# A helical minibinder on a Streptomyces RHS repeat protein

The starting design was a 71-residue, three-helix minibinder lying against the β-strands of its target, an RHS repeat protein from Streptomyces sp. SID3343, possibly a single domain of it.

Target sequence: MGDELGADQVKTTTDPRGRTLAYTYDELGRKTSMRQDSPSGPLRAEWAYDALPGGLGLPRSSTRVDNGLRYVSETTGYDTVGHPTGVKVTIPSAPGEEKLAGEYTTNSSFTAGVGLLDKVTYSRSWTTDTRSSGS

Starting binder sequence: MSPAKEFLARFMSQQAQMLQRAMEEMDPDDPDYEFWRRMLRYMREFIELIRNGLGGEEVVEDMLDYFNRNQ

This is the structural model for those sequences.
Amino acid sequence: MGDELGADQVKTTTDPRGRTLAYTYDELGRKTSMRQDSPSGPLRAEWAYDALPGGLGLPRSSTRVDNGLRYVSETTGYDTVGHPTGVKVTIPSAPGEEKLAGEYTTNSSFTAGVGLLDKVTYSRSWTTDTRSSGS
Amino acid sequence: MSPAKEFLARFMSQQAQMLQRAMEEMDPDDPDYEFWRRMLRYMREFIELIRNGLGGEEVVEDMLDYFNRNQ
């Protein structure tokens, strides 16, 4: 009698030109996927949440899918008050744009009290045929 | 614009906007002010290189080395 009240929900939107997107949602009403054309169509985007220490209720990652390639942004950490302390963006190797491929990382810290951005570092790693990856 | 360039430009633009807002609240005499101003300048140059399709991995590494050395 109350057994499936929290089941996954699907919402479909169609624009005036007949292009349709189908979204799924978690039990908190947050988007989890977007598909082209129908709920069983090609995946175009995904979102994940709650998967980090201190990150309950907060984003974990978002993914865009284009021509079968995955473009990923993910939060890599949260401080004790919920500020994101790391972001990693992963760019796949696409034909003609192999030089842009890699993992781009930002690490941030925030001041106590006011919570202003205190420090930011950036790094990138490549996976290349002709260049050694360094740590 | 390609998905890779779109993704990188948006990512770096969001970082630049965050940094600019932080700098607007800094004391200009703060010893870190010049570091953050140079970092913002390099972010904007990096965004421009992505958008114009110029610069290879060497330019990106040089900019990241600068950001990390001056932390």
């Amino acid at each position: 009698m109350g057994d499936e009240l929290g089941a996954d929900q699907v919402k479909t939107t169609t624009d005036p030109r007949g292009r349709t997107l189908a979204y799924t949602y978690d039990e908190l009403g947050r988007k989890t996927s977007m598909r082209q054309d129908s709920p069983s169509g090609p995946l175009r985007a995904e979102w994940a949440y709650d998967a980090l220490p201190g990150g309950l209720g907060l984003p974990r990652s978002s993914t865009r899918v284009d021509n079968g390639l995955r473009y990923v942004s993910e939060t890599t950490g949260y401080d004790t008050v919920g500020h994101p302390t790391g972001v990693k963006v992963t760019i796949p190797s696409a034909p003609g744009e192999e030089k842009l491929a890699g993992e781009y990382t930002t690490n941030s810290s925030f001041t106590a009290g006011v919570g202003l951005l205190d420090k930011v570092t950036y790094s990138r790693s490549w996976t290349t045929d002709t260049r050694s990856s360094g740590s | 614009m390609s998905p890779a360039k779109e993704f990188l430009a948006r990512f770096m633009s969001q970082q630049a906007q965050m940094l600019q807002r932080a700098m607007e609240e800094m004391d200009p005499d703060d010893p870190d002010y010049e570091f953050w101003r140079r970092m913002l300048r390099y972010m904007r140059e990096f965004i421009e290189l992505i958008r114009n399709g110029l610069g290879g991995e060497e330019v990106v590494e040089d900019m990241l080395d600068y950001f990390n050395r001056n932390q």

All structures and effects on binding described here were computed by a prediction model, not measured in a laboratory.

Helix 1 made most of the contacts. Its Phe7, Leu8 and Phe11 covered a hydrophobic patch that included the target's Tyr71, Val87, Val89, Ile91 and Tyr104, while its Glu6 formed a salt bridge with the target's Arg64. Helices 2 and 3 met the strand carrying the target's Tyr122. Each variant was compared with its parent, the best design up to that point.

## Valine in place of Leu19

Valine in place of Leu19 was predicted to be harmless. Both side chains only grazed the target's Leu117 from helix 1, so shortening this one probably gave up little. The parent was kept.

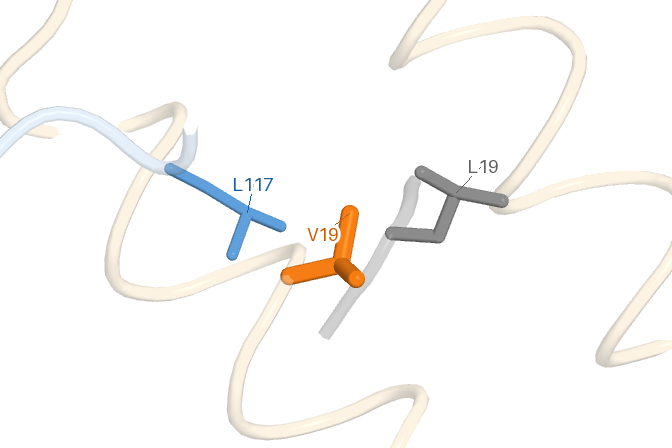
Valine in place of Leu19 near the target's Leu117, with the old side chain gray, the new one orange and target residues blue. In every panel, a dashed line is a polar contact in that particular model; the text goes by what most predictions agree on, which may be fewer bonds.

## Leucine in place of Pro3

With leucine in place of Pro3, the variant came out ahead in the prediction and became the parent. At the start of helix 1, proline had rested on the target's Asp66 and Tyr71. Leucine also reached Arg64, plausibly covering more of that surface. Farther along, the binder's Phe11 gained contact with the target's Tyr122, and its Gln15 formed a hydrogen bond to the target's Thr106.

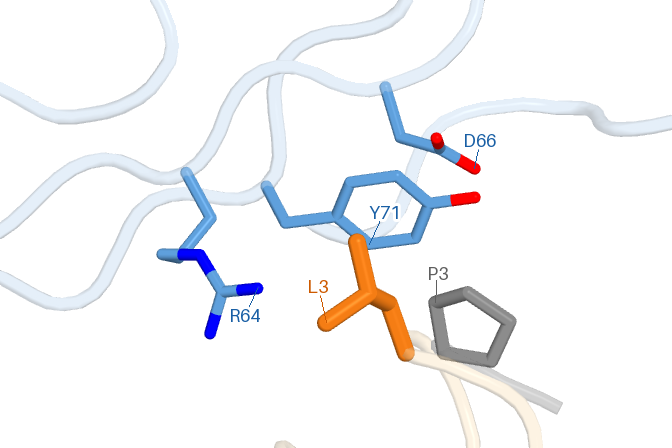
Leucine in place of Pro3, with the target's Arg64, Asp66 and Tyr71.

## Tyrosine in place of Leu3

Tyrosine in place of Leu3 underperformed in silico, and leucine stayed. The ring touched the same target residues, but the binder's Phe11 left the target's Thr106 and Tyr122, and Gln15 lost its hydrogen bond. The bulkier side chain may have disturbed the seating of helix 1.

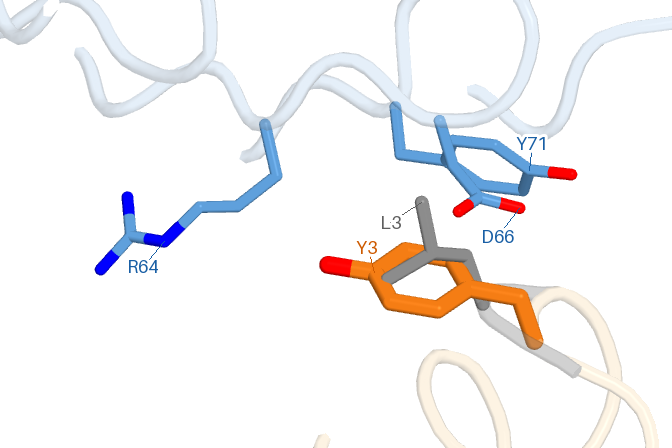
Tyrosine in place of Leu3, with the target's Arg64, Asp66 and Tyr71.

## Histidine in place of Leu3, arginine in place of Glu61

Histidine in place of Leu3, together with arginine in place of Glu61, was far inferior by the score, and both were dropped. Leu3 had lain against the target's Arg64, Asp66 and Tyr71, while Glu61, in helix 3, had no lasting contact. The variant could not be placed reliably on the target, and neither substitution can be blamed individually.

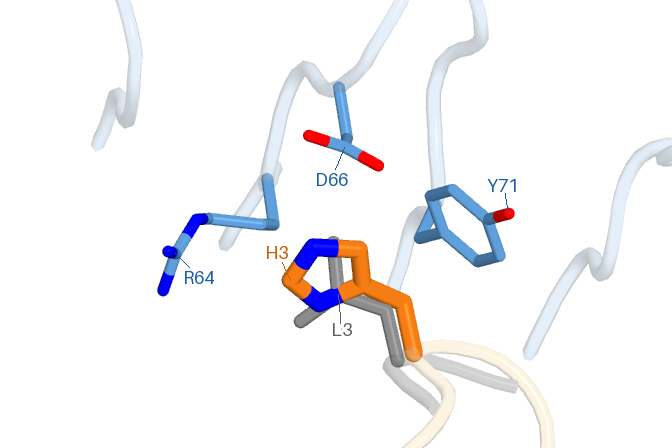
Histidine in place of Leu3, with the target's Arg64, Asp66 and Tyr71.

## Glutamate in place of Gln15, tyrosine in place of Trp36

Glutamate in place of Gln15 and tyrosine in place of Trp36 together outperformed the parent in silico and were carried forward. Glutamate, similar in shape to glutamine, preserved the packing and hydrogen bond with the target's Thr106. In helix 2, tyrosine lay on the target's Val120 as tryptophan had, and added a hydrogen bond to its backbone. Either substitution, or both, could have supplied the gain.

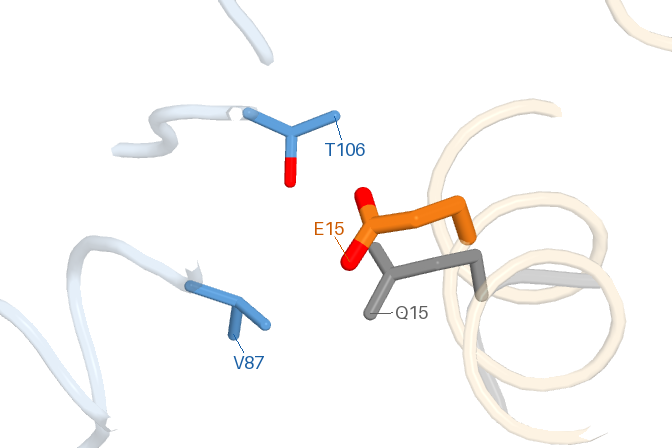
Glutamate in place of Gln15, with the target's Val87 and Thr106.

## Arginine in place of Met18

Arginine in place of Met18 left the prediction essentially level and was not adopted. From helix 1, methionine had nestled against the target's Phe110, Leu117 and Val120, whereas arginine hydrogen-bonded to Ser108. The binder's Met63 also gained the target's Trp126, while its Leu64 lost the target's Arg124. These exchanges may have roughly cancelled.

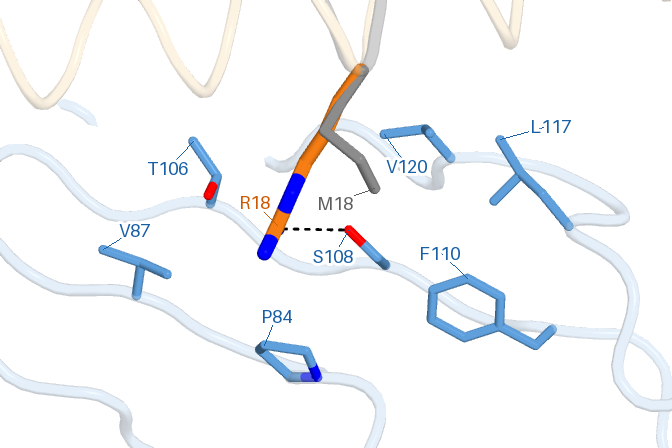
Arginine in place of Met18, with target residues including Ser108, Phe110, Leu117 and Val120.

## Tyrosine in place of Glu15, valine in place of Leu64

A variant with tyrosine in place of Glu15 and valine in place of Leu64 came out behind in the prediction and was set aside. Tyrosine gave up the hydrogen bond to the target's Thr106 and lay on Leu117 instead. In helix 3, the smaller valine touched the target's Tyr122 rather than Arg124 and Trp126. The whole binder shifted, so the loss cannot be traced to one site.

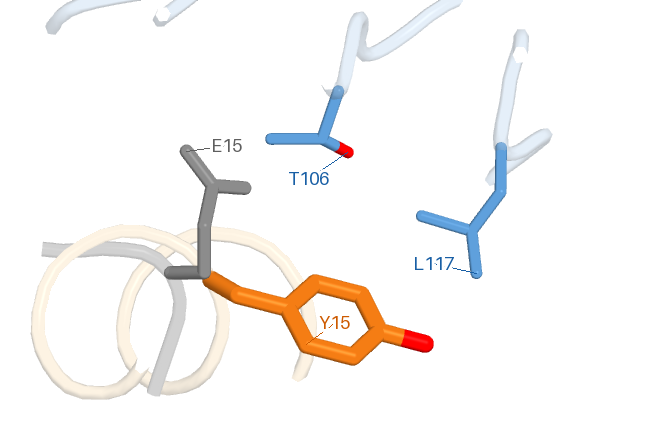
Tyrosine in place of Glu15, with the target's Thr106 and Leu117 and the old binder overlaid on the new pose.

## Aspartate in place of Glu15

Aspartate in place of Glu15 was predicted to be very harmful, so glutamate remained. One methylene shorter, aspartate lost the target's Thr106 and hydrogen-bonded to Tyr122. The binder's Leu8 also left the target's Ile91 and Leu100, and Tyr36 lost its backbone hydrogen bond. Since the charge was unchanged, reach probably mattered here.

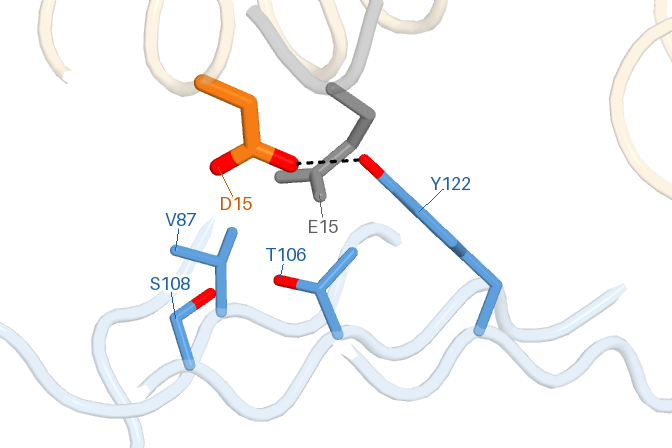
Aspartate in place of Glu15, with the target's Val87, Thr106, Ser108 and Tyr122.

## Leucine in place of Ala22

By the score, leucine in place of Ala22 was on a par with the parent, which was retained. Late in helix 1, alanine had touched the target's Leu117, and leucine met Lys119 and Val120 instead. There appeared to be room for the larger group, but no reward.

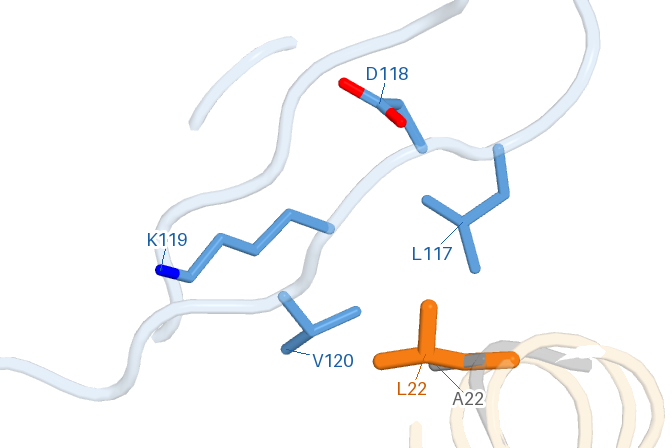
Leucine in place of Ala22, with the target's Leu117, Asp118, Lys119 and Val120.

## Lysine in place of Glu61

Lysine in place of Glu61 was inferior by the score and was discarded. In this parent, the glutamate formed a salt bridge with the target's Lys99, while lysine found no stable partner. Reversing the charge probably exchanged attraction for repulsion.

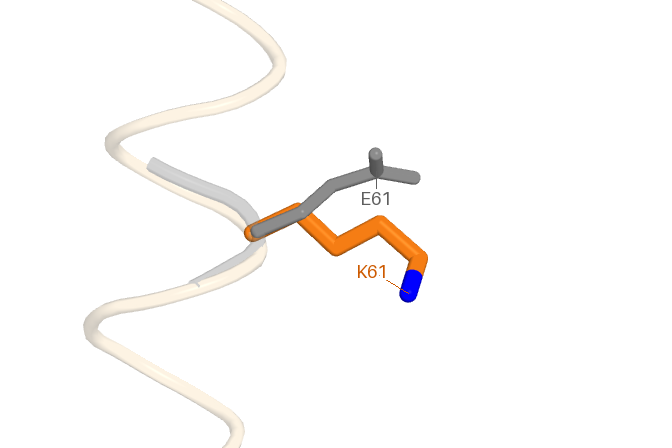
Lysine in place of Glu61, with the old binder overlaid on the new pose.

## Isoleucine in place of Ala4, leucine in place of Glu6

Combining isoleucine in place of Ala4 with leucine in place of Glu6 put the variant far behind in the prediction, and the parent stood. No trustworthy pose emerged. Alanine had lightly brushed the target's Tyr71, Ile91, Glu97 and Leu100, where a branched side chain might crowd, and leucine could not reproduce the salt bridge to the target's Arg64. The two effects were not separated.

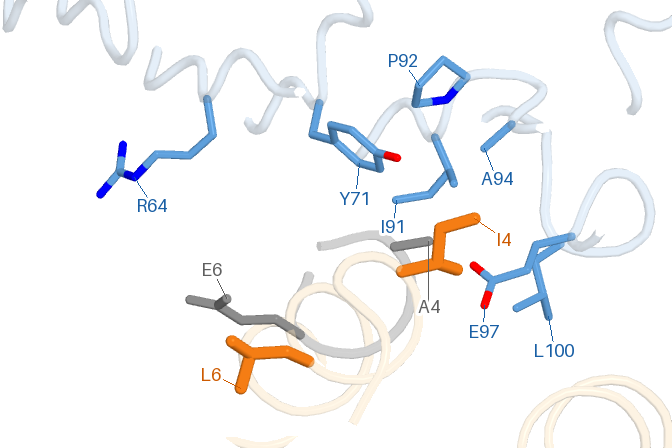
Isoleucine in place of Ala4 and leucine in place of Glu6, with target residues including Arg64, Tyr71, Ile91, Glu97 and Leu100.

## Lysine in place of Phe35

Lysine in place of Phe35 underperformed badly in silico and was not kept. The ring had reached from helix 2 to the target's Tyr122, whereas lysine made no persistent contact. The neighboring Tyr36 also lost its hydrogen bond to the target's Val120. A flexible, charged chain seemed a poor substitute for aromatic packing.

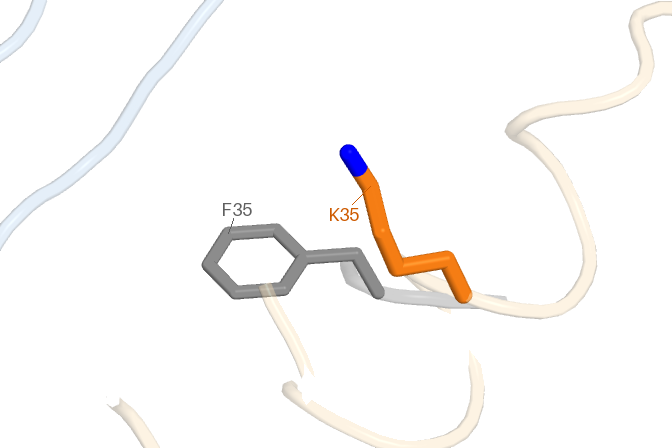
Lysine in place of Phe35, with the old binder overlaid on the new pose.

## Leucine in place of Phe35

Leucine in place of Phe35 was predicted to be strongly harmful, and phenylalanine stayed. Leucine also failed to hold the target's Tyr122, and the binder's Leu64 lost the target's Arg124. Hydrophobicity alone was apparently insufficient, suggesting that the ring's size or shape mattered.

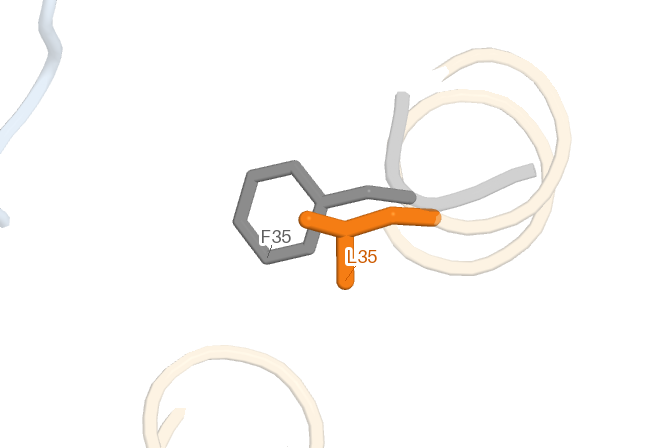
Leucine in place of Phe35, with the old binder overlaid on the new pose.

## Phenylalanine in place of Leu64

Phenylalanine in place of Leu64 was superior by the score, and this variant became the parent. Leucine had touched the target's Arg124 and Trp126; the ring spread across Tyr104, Tyr122, Ser123 and Arg124, a broad surface likely to suit an aromatic group. The binder's Glu15 gained a hydrogen bond to the target's Tyr122, and its Gln71 gained one to that residue's backbone. The improvement came despite the binder losing Tyr36's hydrogen bond and Phe11's contact with the target's Thr106.

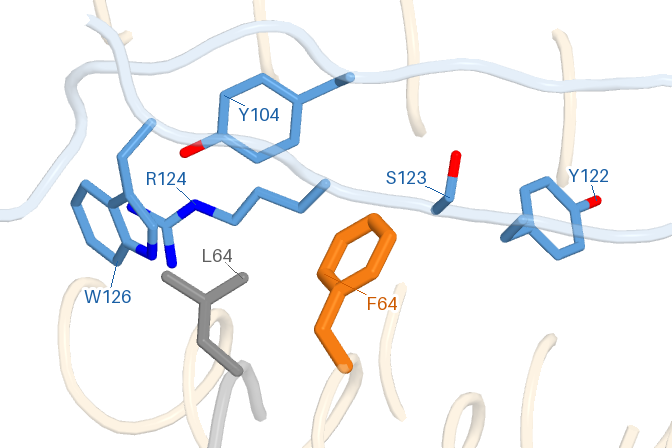
Phenylalanine in place of Leu64, with the target's Tyr104, Tyr122, Ser123, Arg124 and Trp126.

## Arginine in place of Glu25

The prediction put arginine in place of Glu25 behind the parent, so glutamate was retained. Both side chains lay against the target's Leu116 at the end of helix 1, and the contacts did not explain the loss.

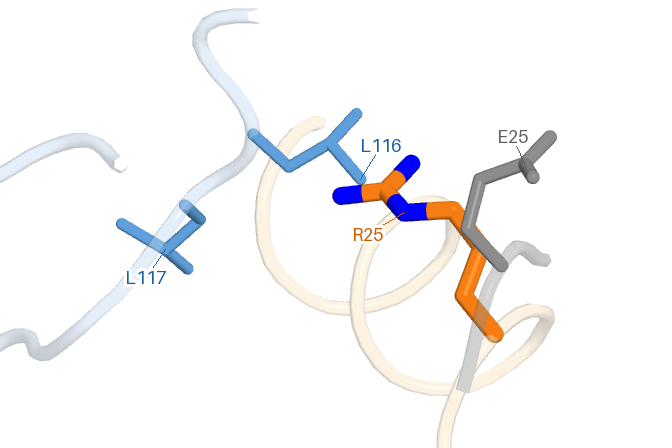
Arginine in place of Glu25, with the target's Leu116 and Leu117.

## Valine in place of Ile50

Valine in place of Ile50 made little difference in silico and was not taken forward. Neither side chain consistently touched the target from helix 2. The binder's Gln71 lost its backbone hydrogen bond to the target's Tyr122, at no evident cost.

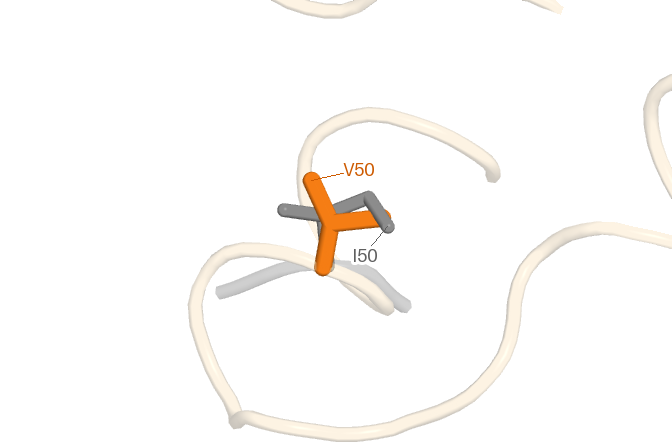
Valine in place of Ile50 in the binder.

## The resulting design and the target's preferences

The best design was the Phe64 variant, which also carried Leu3, Glu15 and Tyr36. It came out far ahead of the starting design in the prediction, with a confidently modelled interface.

Final binder sequence: MSLAKEFLARFMSQEAQMLQRAMEEMDPDDPDYEFYRRMLRYMREFIELIRNGLGGEEVVEDMFDYFNRNQ

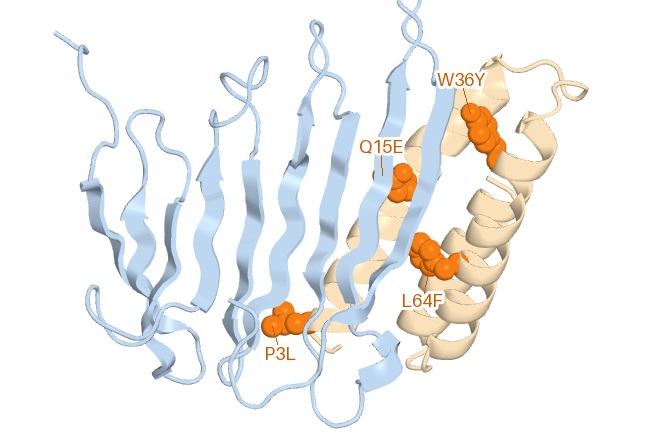
The final complex, with the target pale blue, the binder pale orange and the side chains that differ from the start as orange spheres.

The predictions favored a hydrophobic face on helix 1, with Leu3 against the target's Arg64, Asp66 and Tyr71. The binder's Phe7, Leu8 and Phe11 covered the neighboring patch, although they were never varied. Position 15 suited a polar side chain long enough to reach the target's Thr106, such as glutamate. Phenylalanine was preferred to leucine at both 35 and 64, even though Phe35 was not among the final pose's main contacts. The binder's Met39, Met43 and Phe67 joined Phe64 around the target's Tyr122, with Tyr36 nearby on Leu117 and Val120.

Binder positions 18, 19, 22 and 50 tolerated the substitutions tried. The predictions argued against tyrosine at 3, aspartate at 15, lysine or leucine at 35, and reversing the charge of Glu25 or Glu61. They also favored leaving the pair of Ala4 and Glu6 in place, with its salt bridge to the target's Arg64.